Substitutions in a minibinder against a heterokaryon incompatibility domain-containing protein

The target was a heterokaryon incompatibility domain-containing protein from Sordariomycetes.

Target sequence: MRLVNALTYQIHEFLDHSVEDYAILSHTWDEEECTLRDMSGPDVELQKGYTKIKFCCEQAIADGLNWVWVDTCCIDKTSTAELSEAINSMFRWYSNAKVCYAYLADVIDKDEFASSRWFTRGWTLQELIAPKAIRFYSYDWNLLGSKAELKGVL

Starting binder: GKKDDDDDDFARQLIAALKEILKKNRKLLKKSKPTFTSEDVVDLIESIVTGEDPDSLEKFNKKVKAVFFKSLRKKKGNSGFTPLDLFDFMR

Predicted complex (target, then binder):
């Protein structure tokens, strides 16, 4: 399992049983995402997908976590073997995360929450039910709410 | 208070979105045994919120994924279906 160091933005490889505490990103893909190759290359901060990784890392540090998982840069999508492993392991990776950050790039405020593209993804169910803690963020990374708030409504 | 109303509105929107996601997945599971009812949706939402039965949630998710992947293979209609196709199509 690869993780991003939230202070250095360097990718580190771990055995699943030896992973340190980490945050995990849940997001909808845009046309250009920061890839595994981009993370080890020069000028990563010039990549269009960098902003999501930067905010995810900054939020993780604020939460006392040194590691983040982001599918676009932690999985080598050119490897059929890694993609197969990821498809089989992602429920466990979301379950083992300390917190999931759900980034809703198309949401300005709470009124637009339910209409987000995030809810239309095939992976949405898994990423909603697997994490013990999930927090939802607007396009500008303001906290909208959390799964824990559902206890007050049921 | 206004803050209390805003918090309730978020939670109600998330519950509604979750119910719609589960109803969609229930339709995919209609041909599977055991049958999945509207009462099962309510029980599943309670399990998701409480987190008290993580193994049951994982088993449910595996069933949904298996049915969804089988449906995608039929739509694509070939043996050239790859792990990348599964990963990207669900994203």

All structures and binding effects were computed, not measured.

Step 1. The D8N/F10S/L14N form of the binder was predicted to grip the target far less tightly than the starting design. In helix 1, Phe10 and Leu14 had covered a hydrophobic target patch including Phe113 and Phe136, while Asp8 only grazed target Val153. No reliable pose emerged, probably because small polar side chains could not fill that patch.

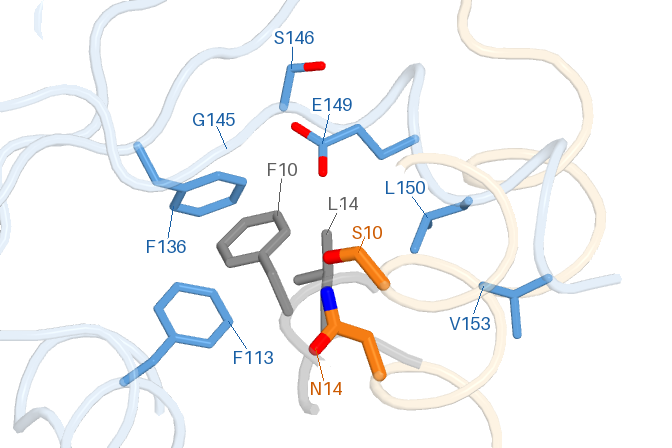
L14N and F10S overlaid on the earlier pose near target Phe113, Phe136 and Leu150, with old side chains gray, new ones orange and target residues blue. Throughout, dashed lines are the polar contacts of just the one model drawn; a bond that most other predictions lack is treated as absent in the text.

Step 2. In predicted binding, D6A/F87K was a large setback from the working design, still the starting sequence. Asp6 was peripheral, but Phe87 in helix 4 had nestled among target Trp29, Ile75, Leu83, Ile87 and Met90. The variant could not be placed confidently, plausibly because lysine brought charge into this largely nonpolar pocket.

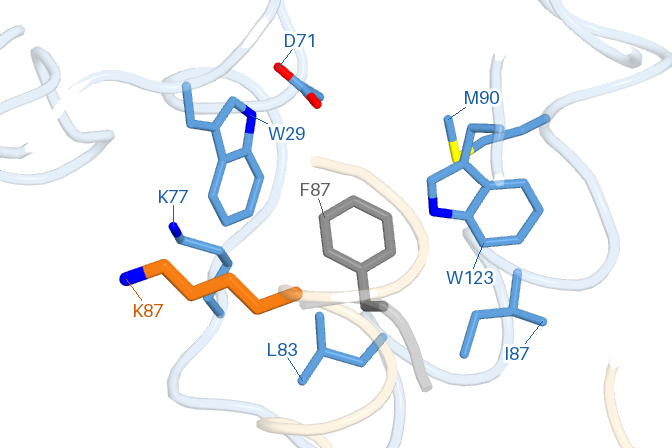
F87K overlaid on the earlier pose near target Trp29, Leu83 and Met90.

Step 3. I21S on the target: probable impairment. Ile21 in helix 1 had rested against target Leu125. Serine left the pose uncertain, suggesting that this small hydrophobic contact mattered.

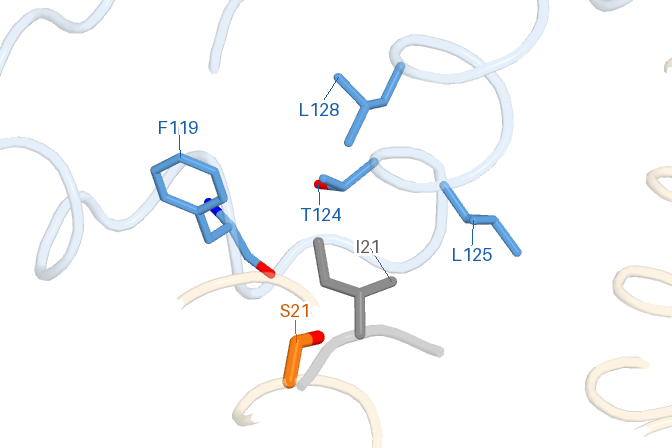
I21S overlaid on the earlier pose near target Phe119 and Leu125.

Step 4. The F69L/L86F/F87L variant was assessed next, and its predicted binding was much weaker than the working design's. Phe69 and Leu86 had both touched target Ile87. No dependable pose was found although all three positions stayed hydrophobic, so shape probably mattered too, perhaps especially the ring at binder position 87.

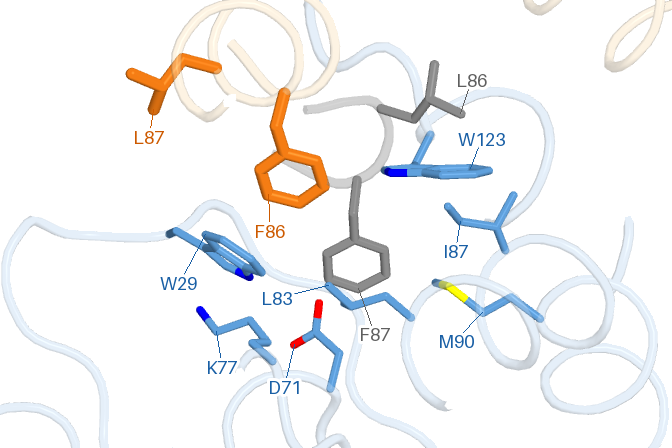
F87L and L86F overlaid on the earlier pose near target Trp29, Ile87 and Trp123.

Step 5. Consequence of Q13M/L22R/M90Q: greatly weakened predicted binding. Gln13 had hydrogen-bonded to the target backbone at Lys110 and Ala114, Met90 had lain against target Gly122 and Trp123, and Leu22 was marginal. Methionine cannot replicate those amide bonds, and glutamine is more polar than methionine, but without a trustworthy pose the cause remained open.

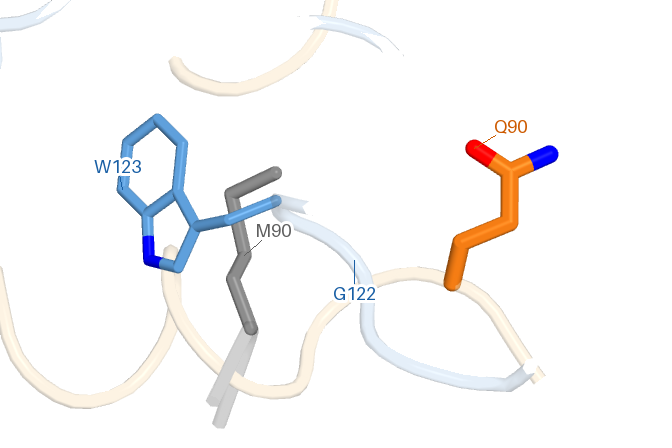
M90Q overlaid on the earlier pose near target Gly122 and Trp123.

Step 6. The L14P form was expected to hold the target far less tightly. Leu14 had contacted target Phe113, Phe119, Phe136 and Leu150. Proline gave no settled pose, probably because it both removed that bulk and disrupted helix 1.

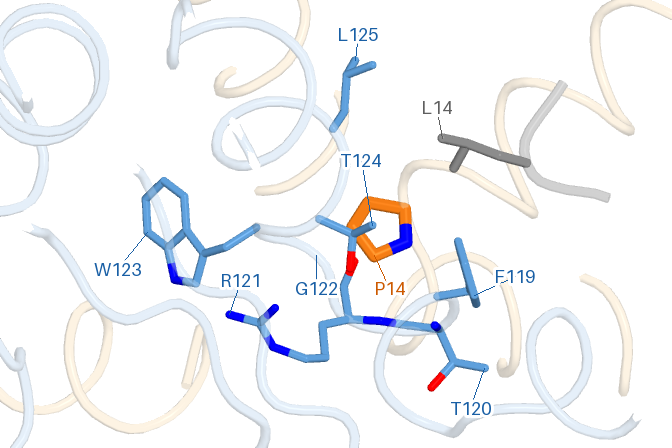
L14P overlaid on the earlier pose near target Phe119, Trp123 and Leu125.

Step 7. In predicted binding, R91K was neither a gain nor a loss, and it was not retained. The binder's terminal Arg91 had hydrogen-bonded to target His27 and formed salt bridges with target Asp71 and Glu127. Lysine kept only a contact with target Trp29, so that polar network appeared dispensable.

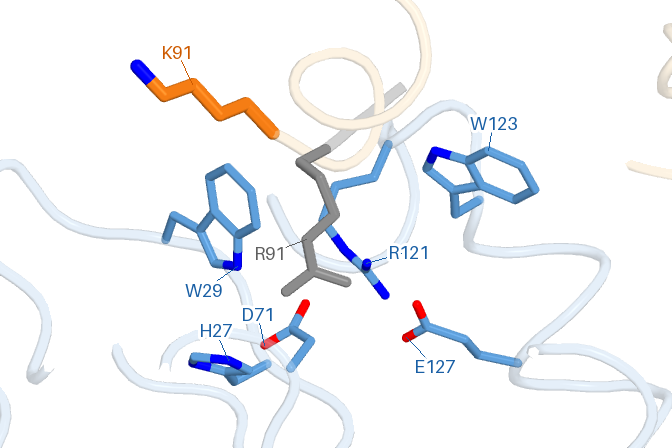
R91K near target His27, Trp29, Asp71 and Glu127.

Step 8. K65R on the target: probably no real change. In helix 3, arginine preserved the lysine's hydrogen bond to the backbone of target Ile87 and its contact with target Trp123. A bond to target Gln126 disappeared, as did binder Val64's contact with target Leu125, at little apparent cost. Lys65 stayed.

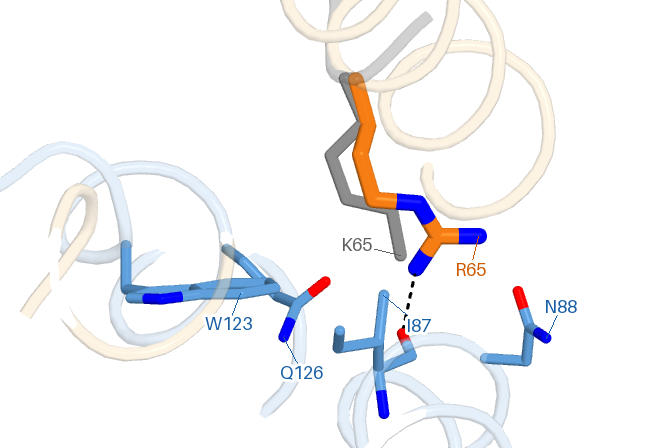
K65R near target Ile87, Trp123 and Gln126.

Step 9. For D8N/L14V/L18K, modelled binding was much weaker than the working design's, and the pose was unresolved. Asp8 had contributed little contact. Valine shortened the side chain facing the target's phenylalanines, and lysine put a charge where Leu18 had met target Leu128. Either could have undermined helix 1's hydrophobic face.

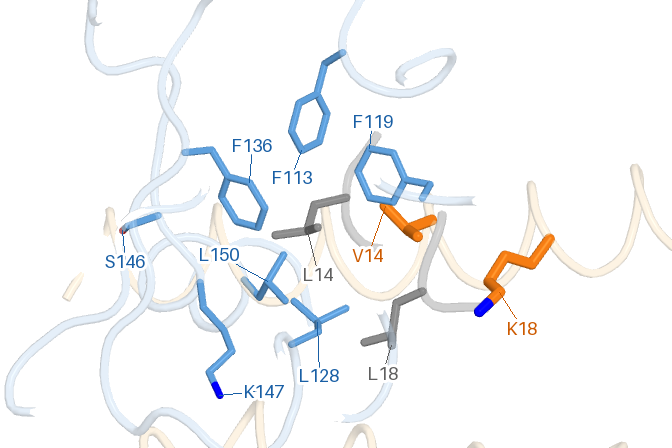
L14V and L18K overlaid on the earlier pose near target Phe113, Leu128 and Leu150.

Step 10. Consequence of Q13D/I21F/E46G: weakened predicted binding, with no reliable pose. Aspartate could not donate Gln13's hydrogen bonds, phenylalanine may have fitted target Leu125 less well than isoleucine, and glycine at the peripheral position 46 may have loosened helix 2. These effects were not separated.

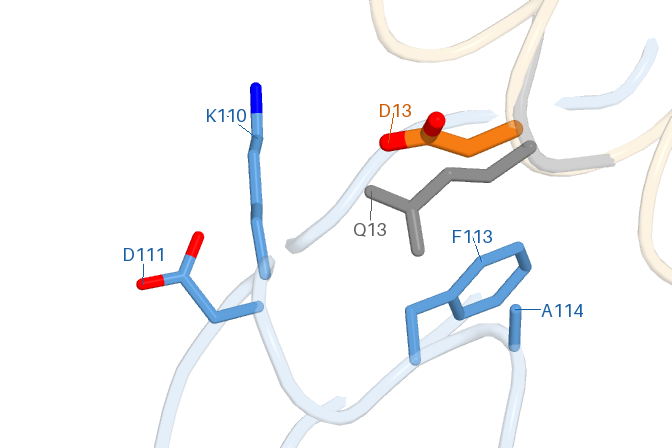
Q13D near target Lys110, Phe113 and Ala114.

Step 11. The D7S/R91S form was predicted to grip about as tightly as the working design and was set aside. Ser7 exchanged a salt bridge with target Lys110 for a hydrogen bond to target Glu149, removing a like-charge pairing. Ser91 lost the arginine's salt bridges but hydrogen-bonded to target Arg121 and Trp123. These exchanges may have balanced out.

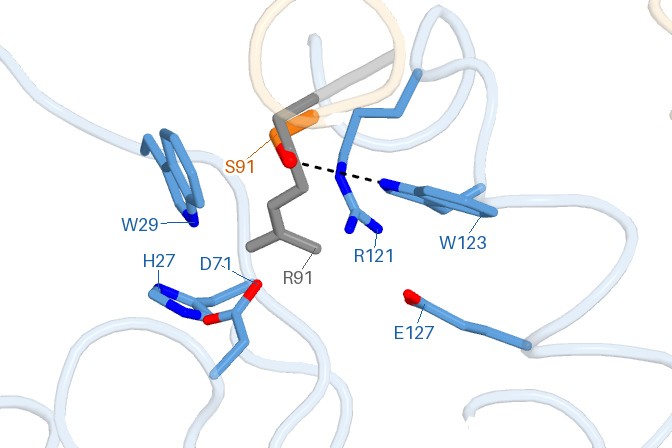
R91S near target Trp29, Arg121 and Trp123.

Step 12. In predicted binding, N61W/F87Y was an improvement and became the working design. Trp61 in helix 3 kept the asparagine's contacts with target Phe91 and Gln126, hydrogen bond included, and also reached target Trp123 and Leu125. Tyr87 kept a ring in the pocket and added a hydrogen bond to target Asp71. Either or both may have outweighed the contacts lost by binder Ile45 and Lys65.

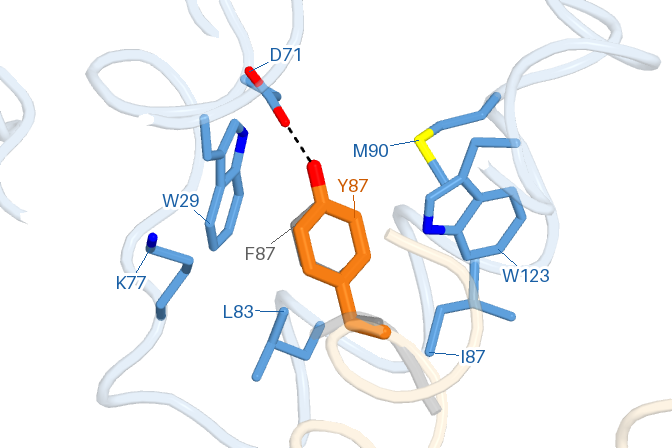
F87Y near target Trp29, Asp71 and Trp123.

Step 13. A17E/P54H/L86F on the target: probable improvement, and all three were carried forward. Pro54 had only brushed target Phe91, whereas His54 lay against it and hydrogen-bonded to target Ser95 and the Ala130 backbone. Glu17 added target Ala114 to its Phe119 contact, and Phe86 added target Trp123, although binder Phe69 left target Ile87. Broader coverage plausibly explained the shared gain, which also suggested that L86F alone had not caused the loss in step 4.

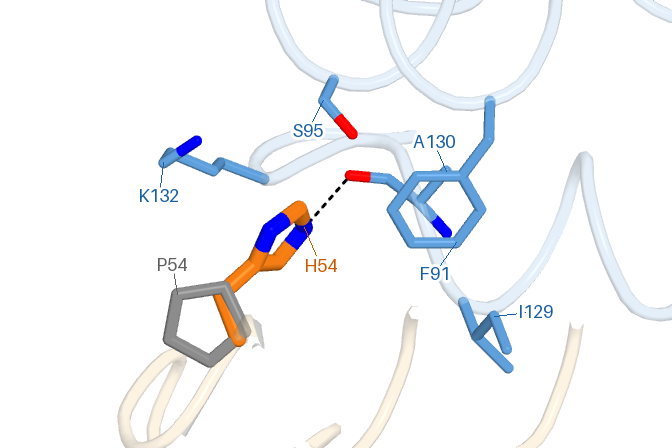
P54H near target Phe91, Ser95 and Ala130.

Step 14. For H54M/W61L/K65F, computed binding was far weaker than the working design's, and the binder's position was uncertain. All three original side chains had hydrogen-bonded to the target, and none of the replacements could do likewise. Leucine also offered less surface than tryptophan. Helix 3 seemed to need polar groups as well as bulk.

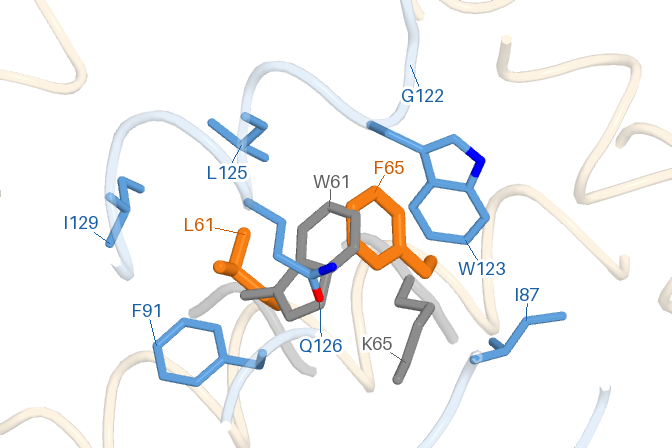
W61L and K65F overlaid on the earlier pose near target Phe91, Trp123 and Gln126.

Step 15. Consequence of I48V: strengthened predicted binding, and the substitution was kept. Val48 in helix 2 retained the isoleucine's contacts with target Ile129 and Lys147 and gained a hydrogen bond from its backbone to Lys147. Binder Leu57 also reached target Ile129. Trimming a single methyl group may have let the binder settle closer.

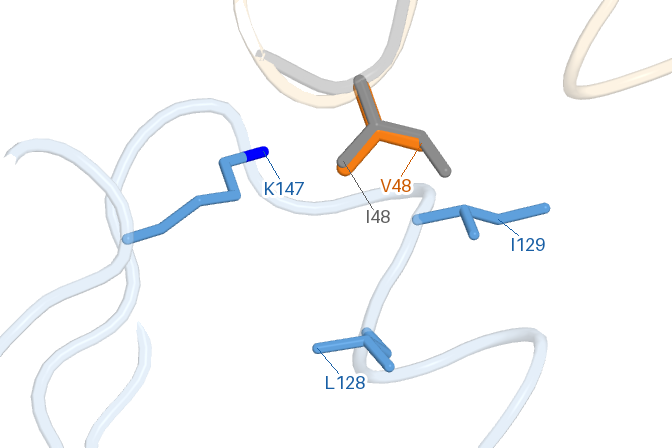
I48V near target Leu128, Ile129 and Lys147.

Step 16. The I21K/V48A/R91E form was predicted to grip far less tightly and was dropped. Lys21 left target Leu125 for Phe119 and the Ala114 backbone. Ala48 lost target Lys147, and binder Asn25 and Leu57 lost target Leu125 and Ile129, respectively. Glu91 gained a salt bridge with target Arg121, where the arginine by then touched only Trp29. Since position 91 had tolerated other changes, positions 21 and 48 were the likelier causes.

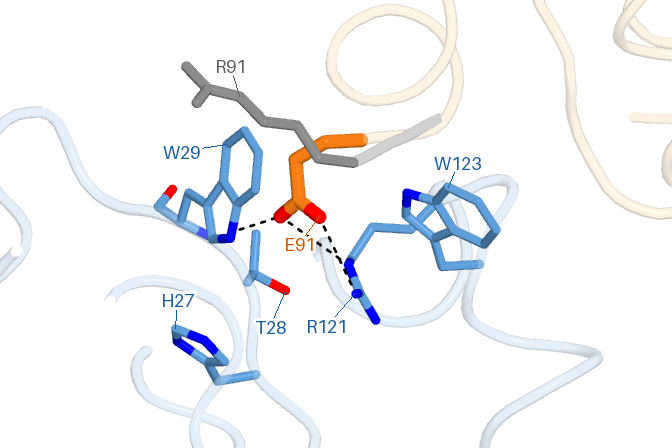
R91E near target Trp29, Arg121 and Trp123.

Step 17. In predicted binding, Q13K/T50N/L57I was a large setback and was not adopted. Lys13 kept the hydrogen bond to target Lys110's backbone but lost that to Ala114. Asn50 gave up a faint contact with target Lys151, while Ile57 added target Phe91. Binder Ala11 and Tyr87 also lost some contact. These modest shifts did not readily explain so large a decline.

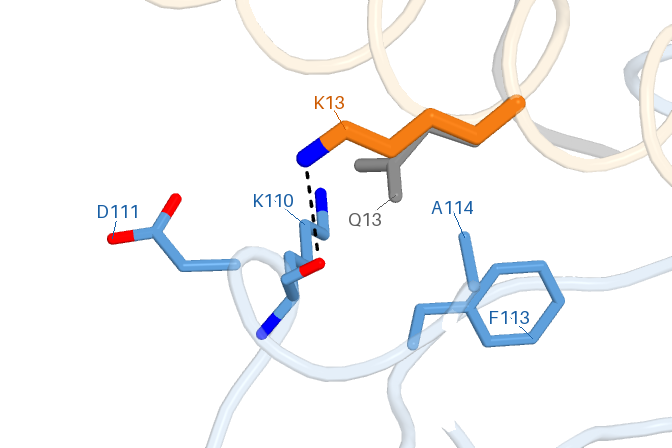
Q13K near target Lys110, Phe113 and Ala114.

The best design was that of step 15, carrying A17E/I48V/P54H/N61W/L86F/F87Y. It had a confidently modelled interface and was predicted to bind far better than the start.

Final binder: GKKDDDDDDFARQLIAELKEILKKNRKLLKKSKPTFTSEDVVDLIESVVTGEDHDSLEKFWKKVKAVFFKSLRKKKGNSGFTPLDFYDFMR

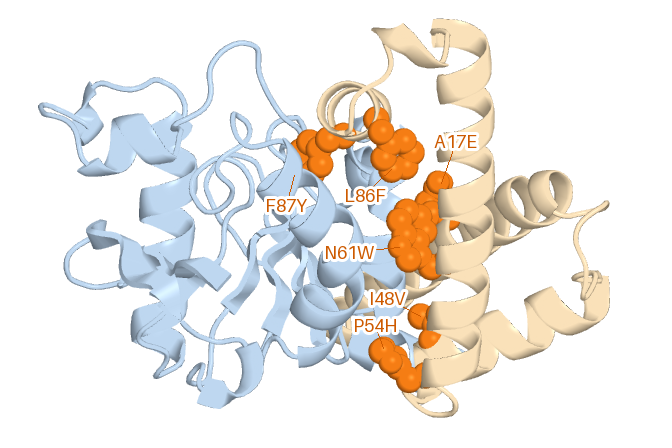
The final complex, with the target pale blue, the binder pale orange and side chains that differ from the start as orange spheres.

For this target, the predictions favored a hydrophobic face on binder helix 1, with Phe10, Leu14, Leu18 and Ile21 covering target Phe113, Phe136, Leu150, Leu128 and Leu125, and Gln13 bonding to the target backbone alongside. They also favored rings able to hydrogen-bond: His54 and Trp61 around target Phe91, and Tyr87 in the pocket by target Trp29 and Asp71. Phe86 and Met90 completed the cover of target Trp123, and valine suited position 48. Most of these preferences came from combined substitutions, with only those at positions 14, 21 and 48 tested singly.

Position 65 accepted lysine or arginine, and position 91 tolerated lysine or serine. The predictions argued against polar residues or proline on helix 1's hydrophobic face, a nonaromatic residue at position 87, and removing the hydrogen-bonding side chains of helix 3.